# Mutating a nanobody against an Archangiaceae tetratricopeptide repeat-containing protein

The target is a tetratricopeptide repeat-containing protein from Archangiaceae, possibly just one domain of it: MRGRQRRTLDDLLREADLRENDGIFLRATALWKWALWLEPKRTELHERLASTYERMDLRIEAREHLRKAASHYTILGDVDRLVRTMERLQVLSPGK

Starting nanobody (both chains are numbered sequentially): EVQLVESGGGLVQAGGSLRLSCVASGIDIKDDFMAWYRQPPGNERDWVATILNENTYYADSVKGRFTVSRDNAKNTLYLQMNSLEPEDTATYYCWDVDTDIWGQGTLVTVSS

Modelled complex:
Amino acid sequence: MRGRQRRTLDDLLREADLRENDGIFLRATALWKWALWLEPKRTELHERLASTYERMDLRIEAREHLRKAASHYTILGDVDRLVRTMERLQVLSPGK
Amino acid sequence: EVQLVESGGGLVQAGGSLRLSCVASGIDIKDDFMAWYRQPPGNERDWVATILNENTYYADSVKGRFTVSRDNAKNTLYLQMNSLEPEDTATYYCWDVDTDIWGQGTLVTVSS
């Protein structure tokens, strides 16, 4: 209770970064998802998940997280992040 | 099956107006995350506008001149384009971001 959630989240984020840098992508995504479960409003974690899924060549999974991020940035009115996220989504869309 | 069909493009003089329509079939676009993109001749596809529920956002180059709207009863997304400039010449695409469906595009040509 005394900050268990805060300390646990910081540990998850730090380890997720380490696993991603080491190329252990499945574990990195699991840790990002666990962090999202603790703090669902941390929209940037969807972007991190999308980047990791892209490195794994898992385009469907990457796109799903980018769509969630873009939807949230629209609601927040964060136009700069919305535009960047929309461009990433458009690049992942099957040929147009 | 599921498709988006744009219409309303054409040749217009600078300063003129056009209204683009994007009619959806096979899906209900009510409250969907939708966008308009455009591709100028020989260039990459550029973001024009986004709509989610009542939230709308526009590229700086079109802000104040273009308006995105949706008529849920007609299952149709619109782009009202006013004060058109030659730089607005492009193929305009409707995109349902939630379903990842693109329309075929409609060509808008703005002459001097």
């Amino acid at each position: 209770m005394r900050g268990r959630q805060r300390r646990t989240l910081d540990d998850l984020l730090r380890e997720a970064d380490l696993r991603e840098n080491d190329g252990i992508f499945l574990r990195a995504t699991a840790l990002w998802k666990w962090a999202l479960w603790l703090e669902p409003k941390r929209t940037e974690l969807h972007e991190r998940l999308a980047s990791t899924y892209e490195r794994m060549d898992l385009r469907i999974e990457a796109r799903e997280h980018l769509r969630k991020a873009a939807s949230h940035y629209t609601i927040l009115g964060d136009v700069d992040r919305l535009v960047r996220t929309m461009e990433r989504l458009q690049v992942l869309s099957p040929g147009k | 099956e599921v498709q988006l069909v744009e219409s309303g493009g054409g040749l217009v003089q600078a300063g003129g107006s056009l209204r683009l329509s994007c009619v959806a079939s096979g899906i209900d676009i009510k409250d969907d995350f939708m966008a308009w993109y455009r591709q100028p001749p020989g260039n990459e596809r550029d973001w024009v506008a986004t709509i989610l529920n009542e939230n709308t956002y526009y590229a700086d180059s079109v802000k104040g001149r273009f308006t995105v709207s949706r008529d849920n009863a007609k299952n149709t997304l619109y782009l009202q384009m006013n004060s058109l400039e030659p730089e607005d010449t492009a193929t305009y695409y409707c995109w349902d971001v939630d379903t990842d469906i693109w329309g075929q595009g409609t060509l808008v040509t703005v002459s001097s």

Every structure and every change in binding here is a computer prediction, and none has been measured.

## D100Y

The binder's D100, in CDR3, lies against the target's R63 and S93, forming a salt bridge with the arginine and a hydrogen bond with the serine. With D100Y, the binder is predicted to bind the target far less tightly.

The model finds no reliable binding pose, so there are no new contacts to read. Tyrosine is neutral and much larger than aspartate, so lost charge pairing and crowding are both possible causes.

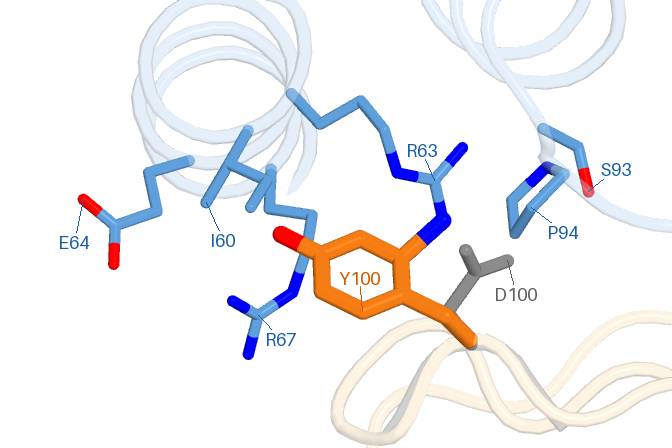
D100Y near the target's R63, R67 and S93, with the old side chain in gray, the new one in orange and target residues in blue. These views use one predicted model apiece and draw its polar contacts as dashes; the text goes by what most predictions agree on, which may be fewer bonds.

## D100G

This variant removes the binder side chain that pairs with the target's R63 and S93. According to the prediction, D100G makes the binder worse at holding the target.

The pose is again uncertain. Glycine cannot crowd anything, so bulk is unlikely to be the whole problem at this position. The missing carboxylate is the likelier cause, perhaps along with a floppier loop.

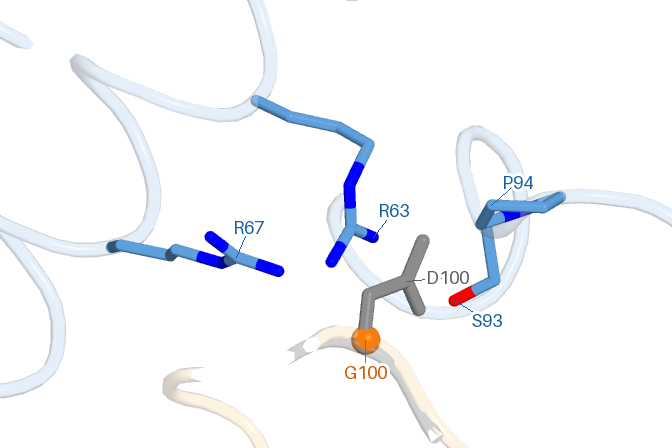
D100G with the target's R63, R67, S93 and P94.

## L52P

The binder's L52, in CDR2, rests against S71 and T74 on a target helix. Here's my read on L52P: probably a large loss in affinity, going by the prediction.

No trustworthy pose emerges. Proline restricts the backbone and has no amide hydrogen to donate, so it may distort CDR2 as well as removing the leucine's contacts.

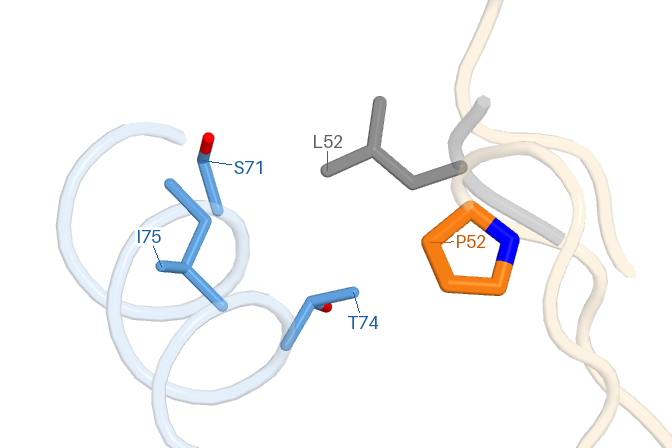
L52P beside the target's S71, T74 and I75.

## D98Y

D98, another acidic residue in the binder's CDR3, forms a salt bridge with the target's R67. With D98Y, the modelled binder holds the target much less tightly.

The model cannot place this variant with any certainty. R63 and R67 sit a helical turn apart and make a positive patch, which plausibly favors an acidic partner. This single substitution cannot separate the lost charge from the added bulk, though.

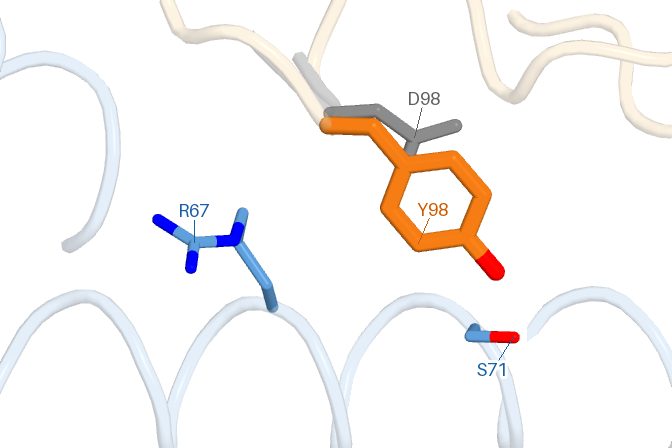
D98Y with the target's R67 and S71.

## D100S

Here a small polar residue replaces the aspartate that engages the target's R63 and S93. According to the prediction, D100S leaves the binder far worse at holding the target.

There is no dependable pose to inspect. Serine can form hydrogen bonds but not a salt bridge, which suggests that polarity alone is not enough next to R63.

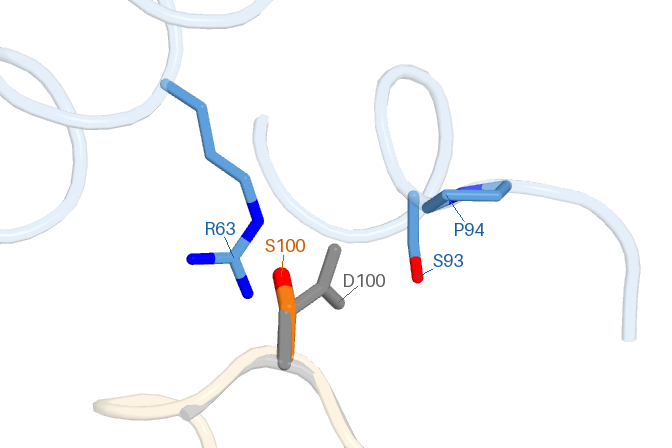
D100S laid onto the earlier design's pose, with the target's R63, S93 and P94.

## D100W

The same aspartate, partner to the target's R63 and S93, now becomes tryptophan. My read on the prediction for D100W is a large drop in affinity.

The binding mode is unresolved here too. An indole ring can stack against arginine in principle, but there is no sign that this makes up for the carboxylate. The starting sequence remains the best design so far.

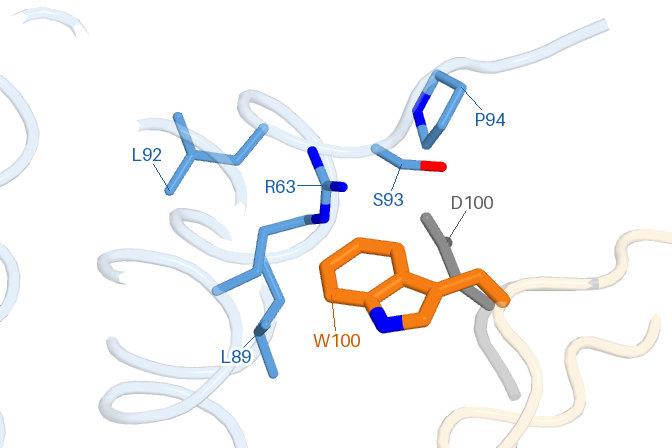
D100W among the target's R63, L89, L92, S93 and P94.

## T56I

The binder's T56 is in CDR2 and has no consistent contact with the target. With T56I, the binder is predicted to bind more tightly.

Isoleucine makes no consistent contact either, so the contacts don't explain the gain. It might act indirectly on the loop that holds L52 and Y57, but that is a guess. T56I is carried forward as the best design so far.

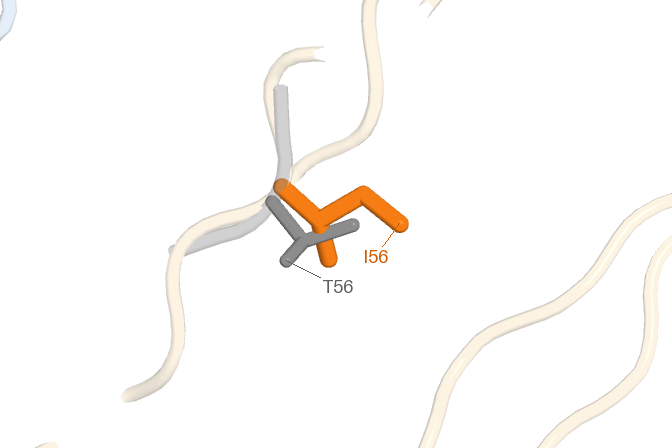
T56I, with no target residue close enough to be drawn.

## K30S

K30, in the binder's CDR1, likewise makes no lasting contact with the target. According to the prediction, K30S makes the binder no better or worse at holding it.

The serine also stays clear of the interface. Dropping a positive charge might seem helpful against an arginine-bearing surface, but this position is probably too far away to matter. K30 stays.

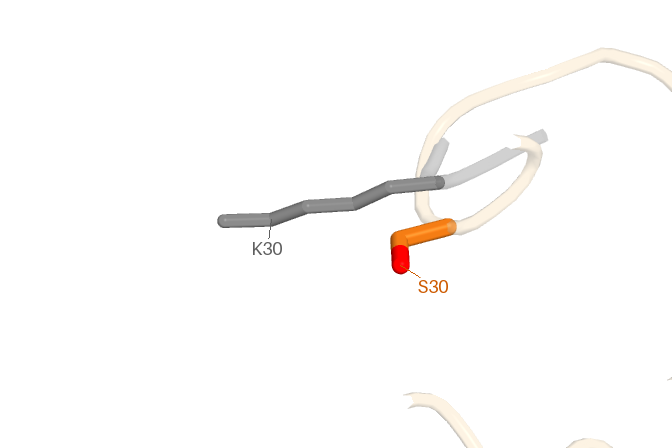
K30S, with no target residue near enough to appear.

## D100S

This mutation is now made in the design carrying T56I, where D100 still pairs with the target's R63 and S93. Here's my read on D100S in this setting: probably a loss in predicted affinity.

This time there is a pose to examine. S100 hydrogen-bonds to R63, but the salt bridge is gone, and neither S100 nor the binder's W102 hydrogen-bonds to S93. The binder's Y37 and W47 pick up the target's M86 and V79 respectively, which apparently does not pay for the lost polar interactions. D100 stays.

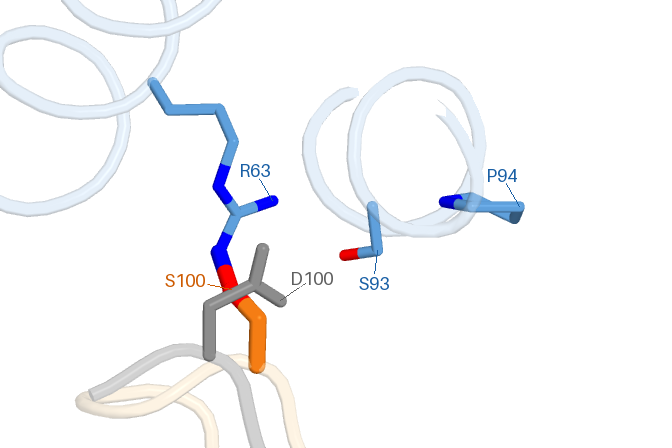
D100S with the target's R63, S93 and P94.

## Y57D

The binder's Y57, in CDR2, lies across the target's T74, G77 and V79 and hydrogen-bonds to the backbone of T74. With Y57D, the computed binding is weaker.

D57 has no stable contact, and the pose shifts. The binder's L52 lets go of T74, and its W95 loses M86 and Q90. A carboxylate is costly to bury against a largely nonpolar patch, which may be why the disruption spreads beyond the mutated site. The mutation is dropped.

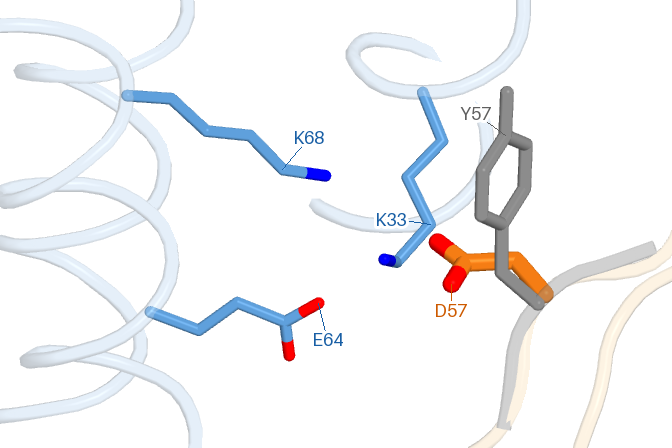
Y57D, with the old binder laid onto the new pose and the target's K33, E64 and K68 drawn.

## L52Y

In the best design so far, the binder's L52 touches the target's S71, T74 and I75. According to the prediction, L52Y leaves the binder about equally good at holding the target.

Y52 keeps S71 and T74 but loses I75. The site seems to have room for an aromatic ring without rewarding it, so leucine is retained.

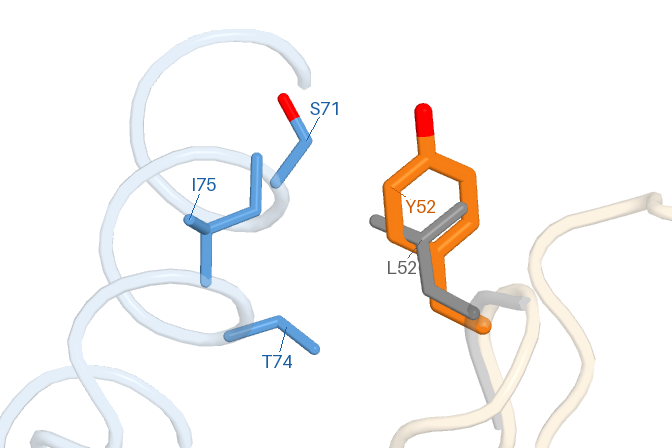
L52Y against the target's S71, T74 and I75.

## L52E

This variant puts a negative charge in place of the leucine that meets the target's S71, T74 and I75. My read on L52E is that predicted affinity probably shows no real difference.

E52 forms a salt bridge with R67 and touches and hydrogen-bonds to S71, while giving up T74 and I75. The binder's W47 also gains the target's V79. The new polar bonds may simply offset the lost packing and the cost of stripping water from a charge. Since leucine, tyrosine and glutamate all do about as well, proline's problem was probably its backbone. L52 stays.

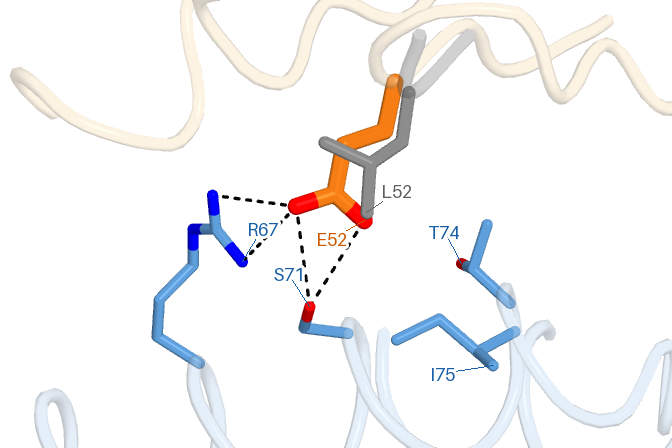
L52E with the target's R67, S71, T74 and I75.

## F33M

The binder's F33, in CDR1, sits against the target's A70, S71 and M86, spanning two helical stretches. With F33M, the binder is expected to grip the target more tightly.

M33 keeps A70 and S71 but no longer reaches M86, which the binder's V97 now touches. Methionine is hydrophobic like phenylalanine, but slimmer and more flexible, so it may let neighboring side chains settle more comfortably. The best design so far becomes T56I+F33M.

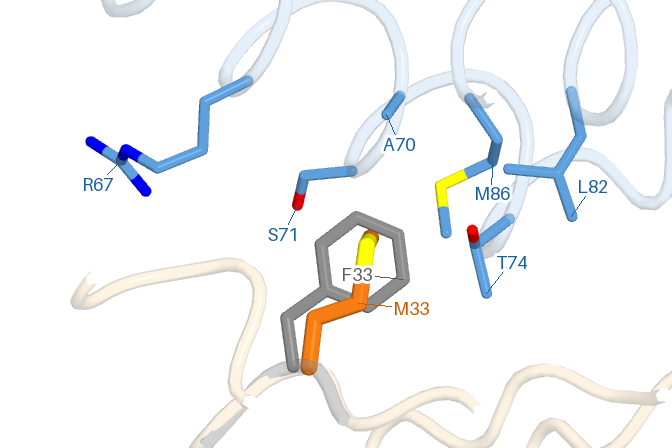
F33M among the target's R67, A70, S71, T74, L82 and M86.

## Y57F

The binder's Y57 still covers the target's T74, G77 and V79 and bonds to the T74 backbone, and this mutation removes only its hydroxyl. According to the prediction, Y57F weakens the binder's hold.

F57 keeps the packing and adds the target's L82, but the hydrogen bond is lost. A reasonable inference is that a ring in this spot benefits from having the hydroxyl to anchor it. The mutation is not kept.

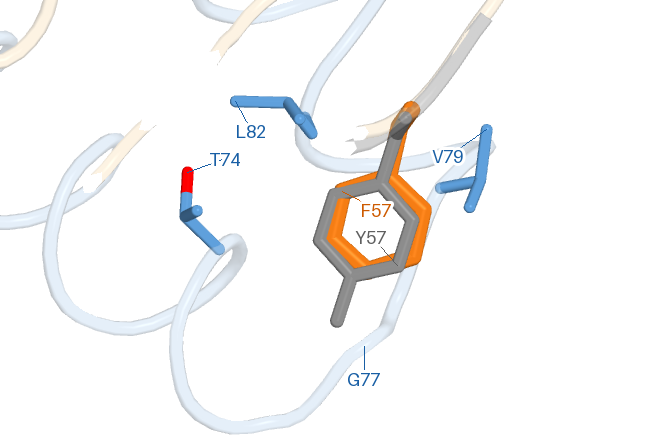
Y57F over the target's T74, G77, V79 and L82.

## D100S

Serine now goes into the T56I+F33M design, where D100 has the same salt bridge to the target's R63 and hydrogen bond to S93. Here's my read on D100S from this prediction: probably a steep loss in affinity.

S100 only grazes R63 and S93, and the binder's W102 again loses its hydrogen bond to S93. The binder's Y37 gains a hydrogen bond to the target's M86 backbone and its W95 reaches S93, yet these do not compensate. Serine falls short in every background tried, which points to the aspartate itself as important.

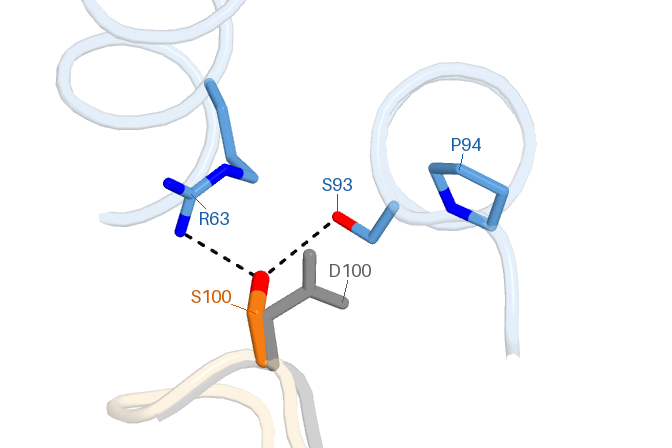
D100S beside the target's R63, S93 and P94.

## D100V

Valine offers a nonpolar side chain of roughly similar size to the aspartate that bonds with the target's R63 and S93. With D100V, the binder is predicted to bind far less tightly.

V100 touches S93 but leaves R63, and the hydrogen bond from the binder's W102 to S93 disappears. The binder's M33, Y37 and W47 all gain interactions with the target's M86, to no avail. Every replacement tried at position 100 removes the negative charge and does worse regardless of size, so charge is the simplest explanation. D100 is retained.

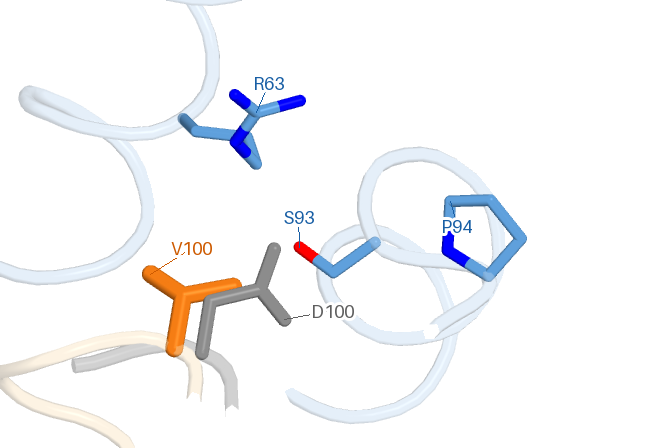
D100V with the target's R63, S93 and P94.

## Y57V

This variant swaps in a short, branched side chain for the tyrosine that covers the target's T74, G77 and V79 and bonds to the T74 backbone. According to the prediction, Y57V makes the binder better at holding the target.

V57 touches T74, V79 and L82, giving up G77 and the hydrogen bond. Nearby, the binder's W47 gains the target's L82 and M86, and its Y37 hydrogen-bonds to the M86 backbone. In exchange, the binder's T50 loses L82, L52 loses T74 and V97 loses M86.

Phenylalanine also lacks the hydroxyl and reaches L82, yet does worse, so size and shape probably make the difference. A compact hydrophobic residue may let the framework seat better against the target, whereas a ring needs its hydrogen bond and aspartate is a poor chemical match. Y57V is kept.

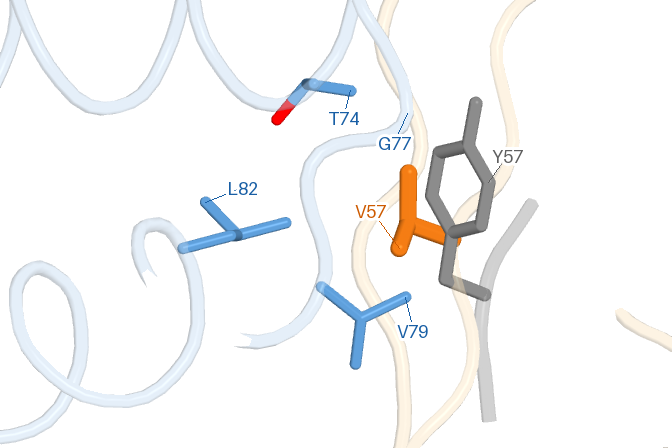
Y57V against the target's T74, G77, V79 and L82.

## F33M+T56I+Y57V

The best design overall combines these mutations. It has a confidently modelled interface and is predicted to bind far better than the starting nanobody.

Final sequence: EVQLVESGGGLVQAGGSLRLSCVASGIDIKDDMMAWYRQPPGNERDWVATILNENIVYADSVKGRFTVSRDNAKNTLYLQMNSLEPEDTATYYCWDVDTDIWGQGTLVTVSS

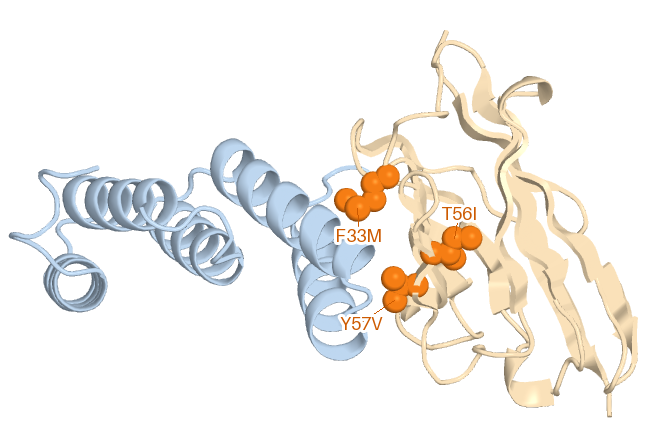
The whole final complex, with the target in pale blue, the binder in pale orange and the side chains changed by F33M, T56I and Y57V as orange spheres.

## What the predictions favor for this target

The predictions favor acidic CDR3 side chains facing the target's arginines. The binder's D100, paired with R63 and S93, has the strongest support, and D98, paired with R67, also looks worth keeping. Neutral replacements at either position are predicted to weaken binding, even where extra contacts appear elsewhere.

The target's helical surface around A70, T74, V79, L82 and M86 seems to prefer well-fitting hydrophobic side chains over larger ones. Methionine is favored at binder position 33 and valine at 57, where aspartate and phenylalanine are best avoided. Isoleucine is favored at 56 for reasons the contacts do not reveal. Position 52 accepts leucine, tyrosine or glutamate but not proline, and serine does as well as lysine at 30.

The binder's Y37, W47, W95 and W102 supply an aromatic surface against the target's L82, V83, M86, L89 and Q90, with W102 also bonding to S93. None of these is mutated here, so the case for keeping them rests on their modelled contacts alone.